Client: Which surface does my nanobody cover on this FeoA domain protein from Eubacteriales?

The target is: MRSLAQLERDEKCRVERLLLAGDMKRRLMDLGFTKGTTVTCVLCGSGIKAYLVRGAVIALRNEDADKVPVSEIKN

The starting nanobody is: DVQLVESGGGLVQAGGSLGLSCAASGTITNVQLYGWYRQAPGKQREMVATSNSFGLIAYADSAKGRFTISRDNAKNTVYLQMNSLKPEDTAVYYCNYITRDSSGRLRYYWGQGTQVTVSS

Consultant: It covers a largely hydrophobic face, including target strand residues L43, I48, V57, I58 and A59, with helix residue L31 and the charged R61 at the edges. All three CDRs and some framework residues take part. The structures and binding effects are all predictions and may be mistaken. Numbering runs sequentially along each chain, without an antibody scheme. Each mutant is built on the baseline, the best design so far, and compared with it.

Client: Would R100Q, in CDR3, be preferred over the baseline?

Consultant: No, neither is predicted to bind better. Binder R100 rests against target G55 and hydrogen-bonds to its backbone, whereas glutamine only grazes target L52 and G55. That bond seems to contribute little here.

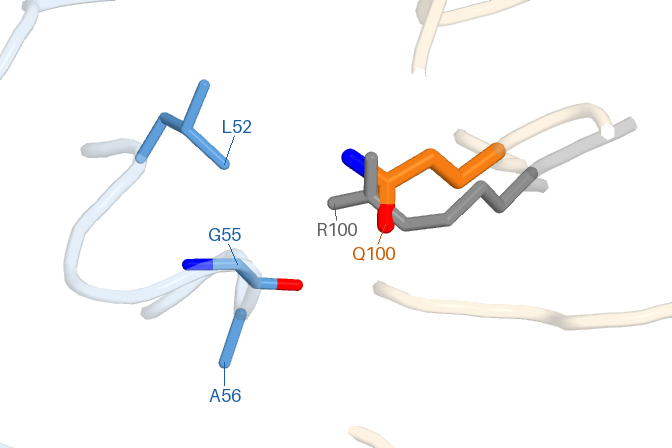
R100Q beside target L52, G55 and A56, with the old side chain gray, the new one orange and target residues blue. These views use one predicted model apiece and draw its polar contacts as dashes; the description keeps to bonds found in a majority of the models.

Client: Does a mutant with F54Y in CDR2 and R100K hold on more tightly?

Consultant: Seemingly not; its predicted grip stays similar. Tyrosine keeps the phenylalanine's contacts with target L31 and A56 but loses I58. Lysine, also long and positive, reproduces the arginine's interactions with target G55.

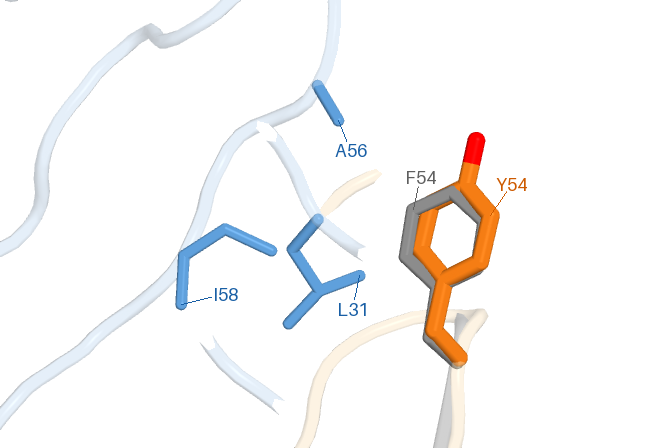
F54Y with target L31, A56 and I58.

Client: Where does Y59W, in CDR2, land relative to the baseline?

Consultant: On par, as modelled. Either ring only brushes target I48 and R61, so the extra bulk finds little to fill. Contacts elsewhere shuffle, with binder W110 reaching target L43 as binder M47 and Y108 leave it, to no net effect.

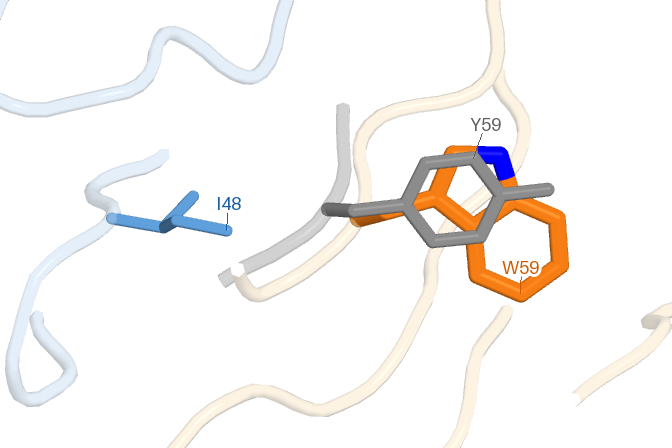
Y59W near target I48.

Client: Is it true that L33R in CDR1 with G55L in CDR2 would leave binding unaffected?

Consultant: No, predicted binding drops sharply, and the mutant cannot be placed reliably on the target. Binder L33 lies against target V57 and A59, a greasy spot where a charge is probably costly. Binder G55 hardly reaches target R27, but replacing glycine could strain the loop. Either mutation could be responsible.

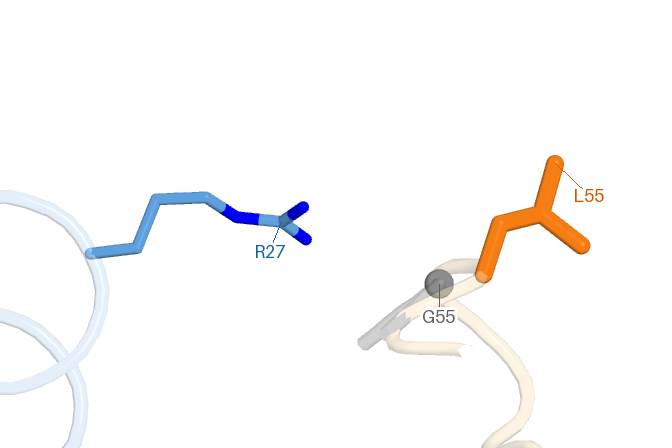
G55L near target R27, with the mutant laid onto the baseline's pose.

Client: Would G55S with Y59L strengthen the grip?

Consultant: No, computed binding stays roughly where it is. Binder S55 gains a hydrogen bond from its backbone to target R27, while leucine 59 skims target I48 and R61 as tyrosine does. Glycine is evidently not essential at binder position 55.

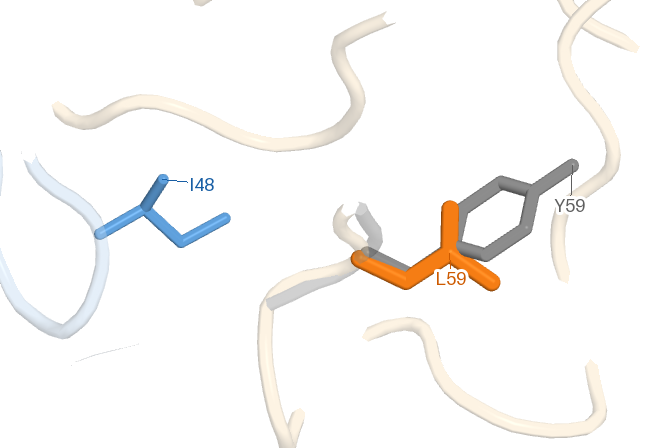
Y59L near target I48.

Client: What's the binding verdict on Y59F?

Consultant: Indifferent: no real change is predicted. Removing the hydroxyl leaves the same faint contact with target I48 and R61, which fits a side chain doing little at the interface.

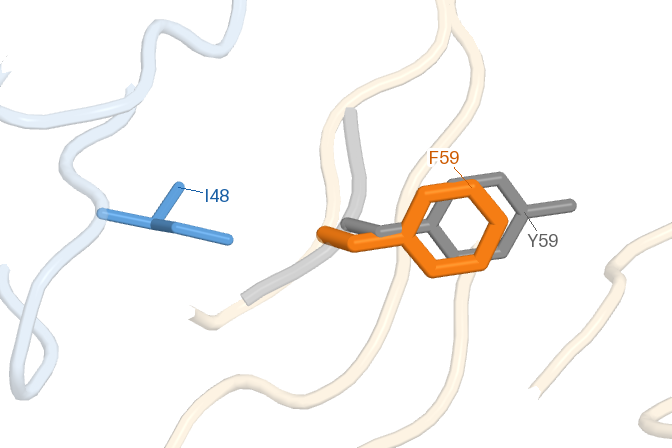
Y59F near target I48.

Client: Would T50S, in CDR2, be preferred for engaging the target?

Consultant: No, the two are expected to bind about equally. Threonine sits against target A59, and serine, a methyl group shorter, scarcely reaches it. Binder A58 picks up that contact, perhaps compensating, while binder M47 loses target L43 and K49.

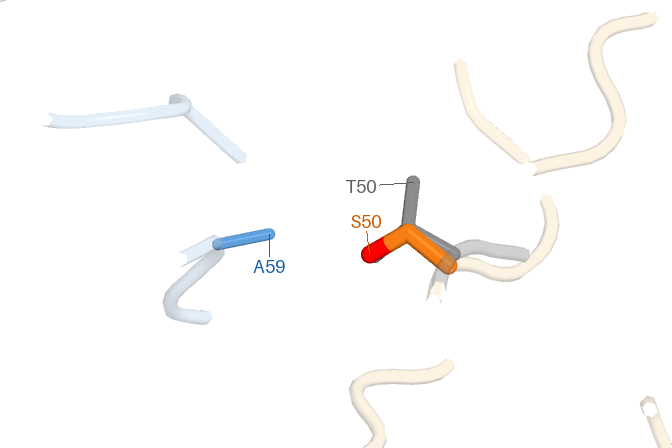
T50S beside target A59.

Client: Does the A58L mutant, also in CDR2, hold on more tightly?

Consultant: Seemingly yes, by prediction, and it becomes the baseline. Alanine touches only target I48, whereas leucine stretches along target A59, L60 and R61. The larger hydrophobic side chain probably buries surface that alanine leaves uncovered. Elsewhere, binder Q32 gains a hydrogen bond to the backbone of target V57, and binder M47 pairs backbones with target C44.

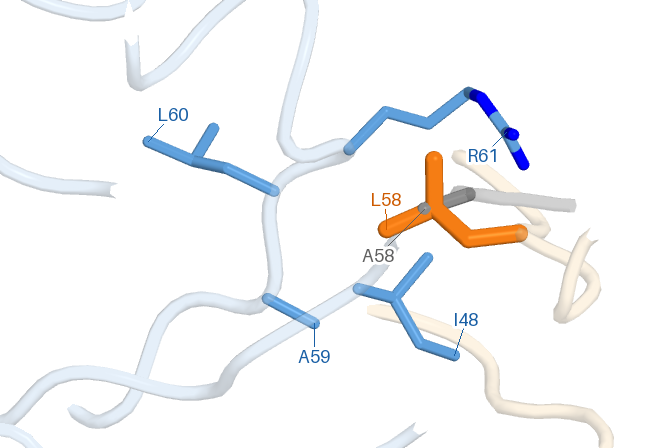
A58L with target I48, A59, L60 and R61.

Client: Where does F54G with L58E land against that baseline?

Consultant: Below it, as modelled. Binder F54 lies against target R27, L31 and I58 in this baseline, and glycine keeps no lasting contact. Glutamate 58 retains only target R61 and brings its negative charge near target D64. Lost hydrophobic contact and repulsion are both plausible causes, and this mutant cannot separate them.

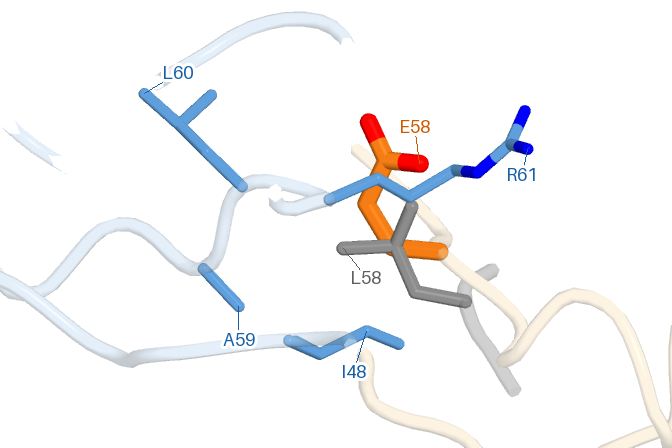
L58E with target I48, A59, L60 and R61.

Client: Is it true that N52S with F54Y, both in CDR2, would leave binding unaffected?

Consultant: No, binding is expected to drop. Binder N52 touches target A59 and hydrogen-bonds to its backbone, while the shorter serine merely grazes target V57. Tyrosine 54 contacts target A56 and I58, giving up R27 and L31. F54Y is tolerated in the earlier pairing, so I suspect the serine, though the baseline has changed since.

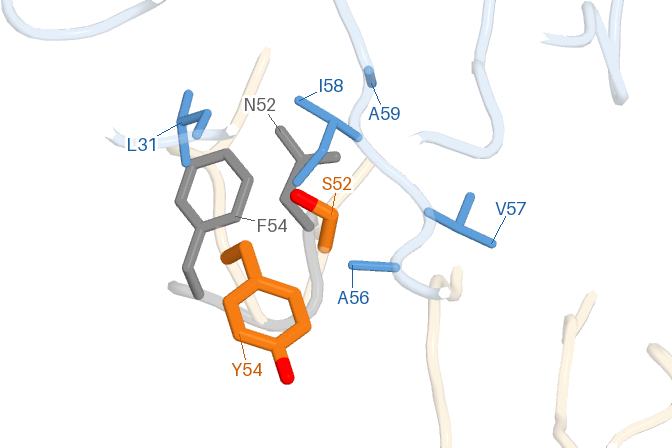
F54Y and N52S with target L31, A56, V57, I58 and A59, the baseline laid onto the mutant's pose.

Client: Would Q32L in CDR1 with Y59I strengthen the grip?

Consultant: Yes, predicted binding strengthens, and both mutations join the baseline. Leucine 32 trades the glutamine's hydrogen bond to the backbone of target V57 for hydrophobic contact with that valine. Binder position 59 bonds to target R61 through its own backbone with either side chain. Binder L58 also gains target I48. Given how tolerant position 59 is, Q32L is the likelier contributor, but it is not isolated.

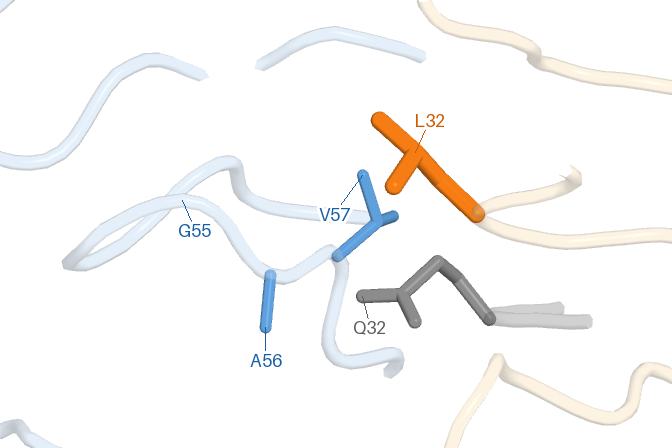
Q32L with target G55, A56 and V57.

Client: What's the verdict on L32W with L58Q?

Consultant: Unfavorable: far weaker predicted binding, with no trustworthy bound arrangement. Tryptophan may be too large for the place binder L32 occupies against target V57. Glutamine puts a polar amide where binder L58 covers target I48, A59, L60 and R61. Either could upset the fit.

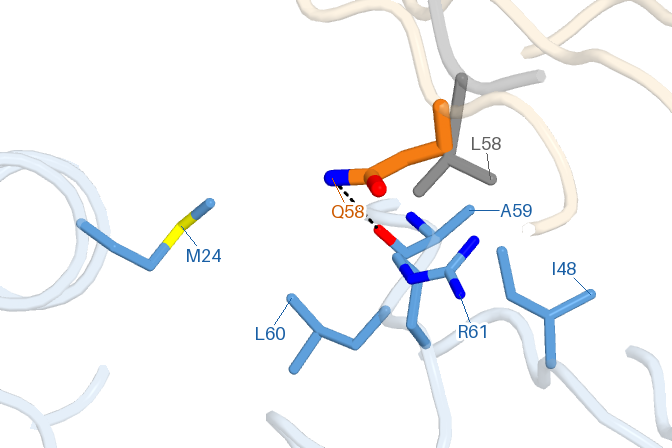
L58Q with target M24, I48, A59, L60 and R61.

Client: Would I59Y with Y108F, in CDR3, be preferred over the baseline?

Consultant: No, neither design comes out ahead in the predictions. The restored tyrosine 59 keeps the backbone bond to target R61, again suggesting that this side chain matters little. Phenylalanine 108 maintains the ring's contact with target L43 and adds V42, so the hydroxyl looks dispensable in this baseline.

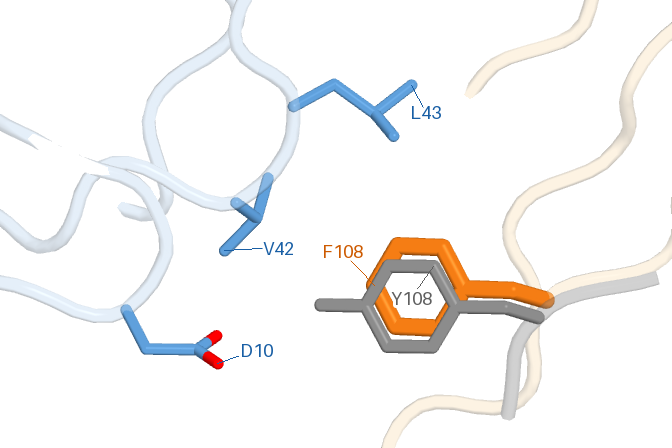
Y108F with target D10, V42 and L43.

Client: Does the Y108G mutant hold on more tightly?

Consultant: Seemingly not; its predicted grip loosens greatly. Glycine has nothing to lay against target L43, and the nanobody shifts, with binder L58 losing target I48, L60 and R61. The ring at 108 appears to steady the whole pose, including contacts made by another loop.

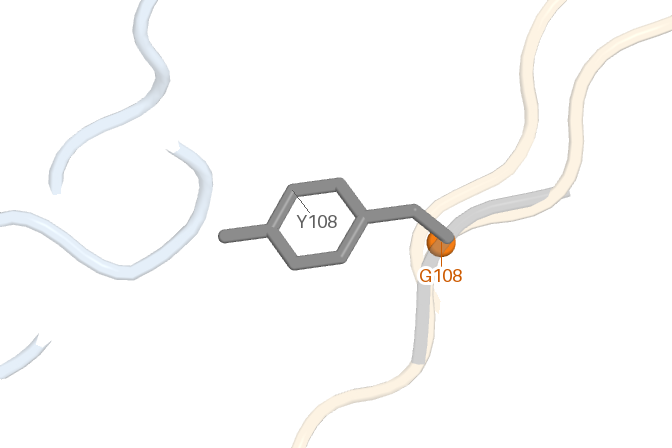
Y108G, with the baseline laid onto the mutant's pose.

Client: Where does N52D with R100W land?

Consultant: Above the baseline in predicted binding, so both are carried forward. Binder N52 here hydrogen-bonds to the backbone of target V57; aspartate bonds to that of target A59 instead and touches I58. Next door, binder S53 gains hydrogen bonds to the backbone of target V57. Tryptophan 100 keeps the arginine's bond to target G55 and adds close contact with target L52 and G55. Better backbone pairing and a broad ring could both help, and neither can claim the gain alone.

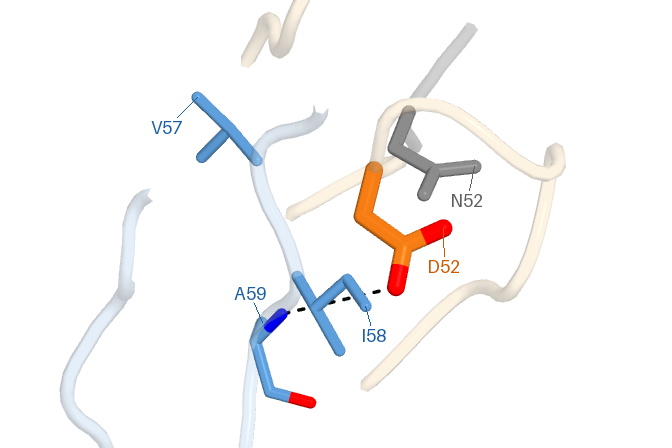
N52D with target V57, I58 and A59.

Client: Is it true that I98Y, in CDR3, would leave binding unaffected?

Consultant: No, computed binding falls steeply. Isoleucine bridges target L43 and V57, while tyrosine keeps V57 but swaps L43 for V42. Binder R45 loses its backbone pairing with target S46, and binder L58 loses target R61. The ring may fit poorly here and push other contacts apart.

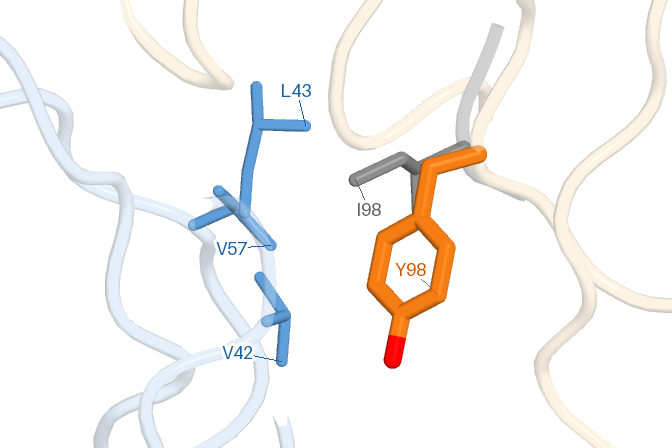
I98Y with target V42, L43 and V57.

Client: Would D52Y with L56D, both in CDR2, strengthen the grip?

Consultant: No, it is predicted to weaken it greatly, leaving no dependable pose. Binder D52 sits close against target I58 and the backbone of A59, where tyrosine probably lacks room. Binder L56 has only a glancing contact with target R27, which makes D52Y the stronger suspect, though the new charge at 56 cannot be excluded.

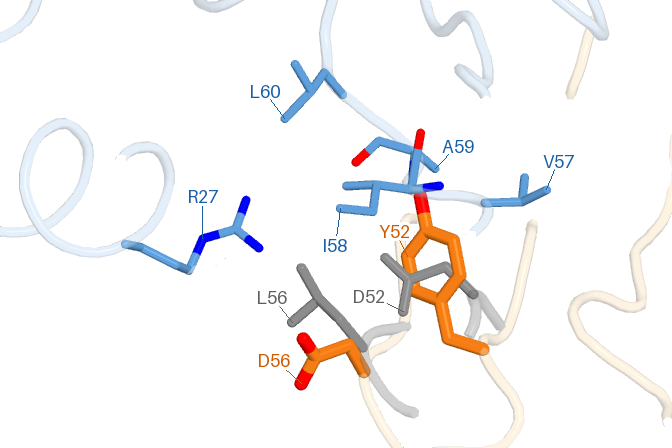
D52Y and L56D with target R27, V57, I58, A59 and L60, the mutant laid onto the baseline's pose.

Client: What's the binding verdict on I98M with Y108F?

Consultant: Unfavorable: binding is expected to be much weaker. Methionine keeps target L43 and V57 and adds V42, so its own contacts don't explain the drop. In this baseline binder Y108 touches target V42 and hydrogen-bonds to its backbone, and phenylalanine loses both interactions. Binder R45 also parts from target S46, as with I98Y, and binder W110 from target L43. Isoleucine's branched shape may matter, or the hydroxyl at 108 may now count.

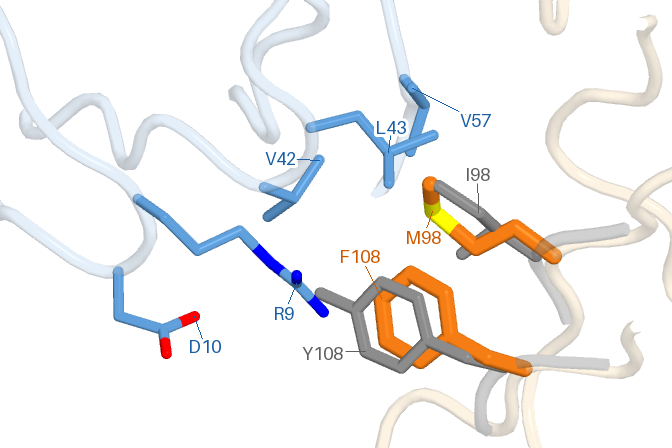
I98M and Y108F with target R9, D10, V42, L43 and V57.

Client: Which design is best overall?

Consultant: The one carrying Q32L, N52D, A58L, Y59I and R100W. It is predicted to bind far better than the start, and its interface is modelled with confidence.

Its sequence is: DVQLVESGGGLVQAGGSLGLSCAASGTITNVLLYGWYRQAPGKQREMVATSDSFGLILIADSAKGRFTISRDNAKNTVYLQMNSLKPEDTAVYYCNYITWDSSGRLRYYWGQGTQVTVSS

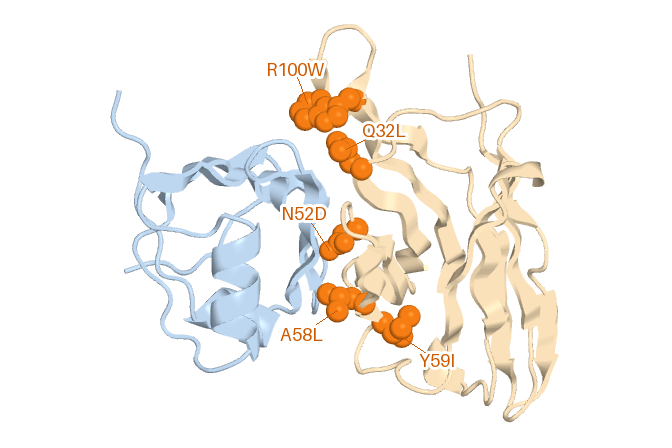
The whole final complex, with the target pale blue, the binder pale orange and side chains that differ from the start as orange spheres.

Client: So what does this target want from a binder?

Consultant: The predictions favor well-fitted hydrophobic side chains along its strands. The clearest cases are binder L58 across target I48 and A59 to R61, binder I98 between target L43 and V57, and an aromatic ring at binder 108 against target L43, most safely tyrosine. With less certainty, since their mutations come in pairs, they favor binder L32 and L33 on target V57, binder F54 by target L31 and I58, and binder W100 over target L52 and G55.

They also favor hydrogen bonds to the backbone of target V57 and A59, supplied by binder S53 and a compact polar residue, aspartate or asparagine, at binder 52. Binder position 59 accepts varied hydrophobic and aromatic side chains, apparently because its backbone does the work.

The predictions argue against removing the ring at binder 108 or putting tyrosine at 98. The paired mutations add cautions about the binder: avoid charge at 33, polar or acidic residues at 58, glycine at 54, methionine at 98, serine at 52, and bulky rings at 32 or 52.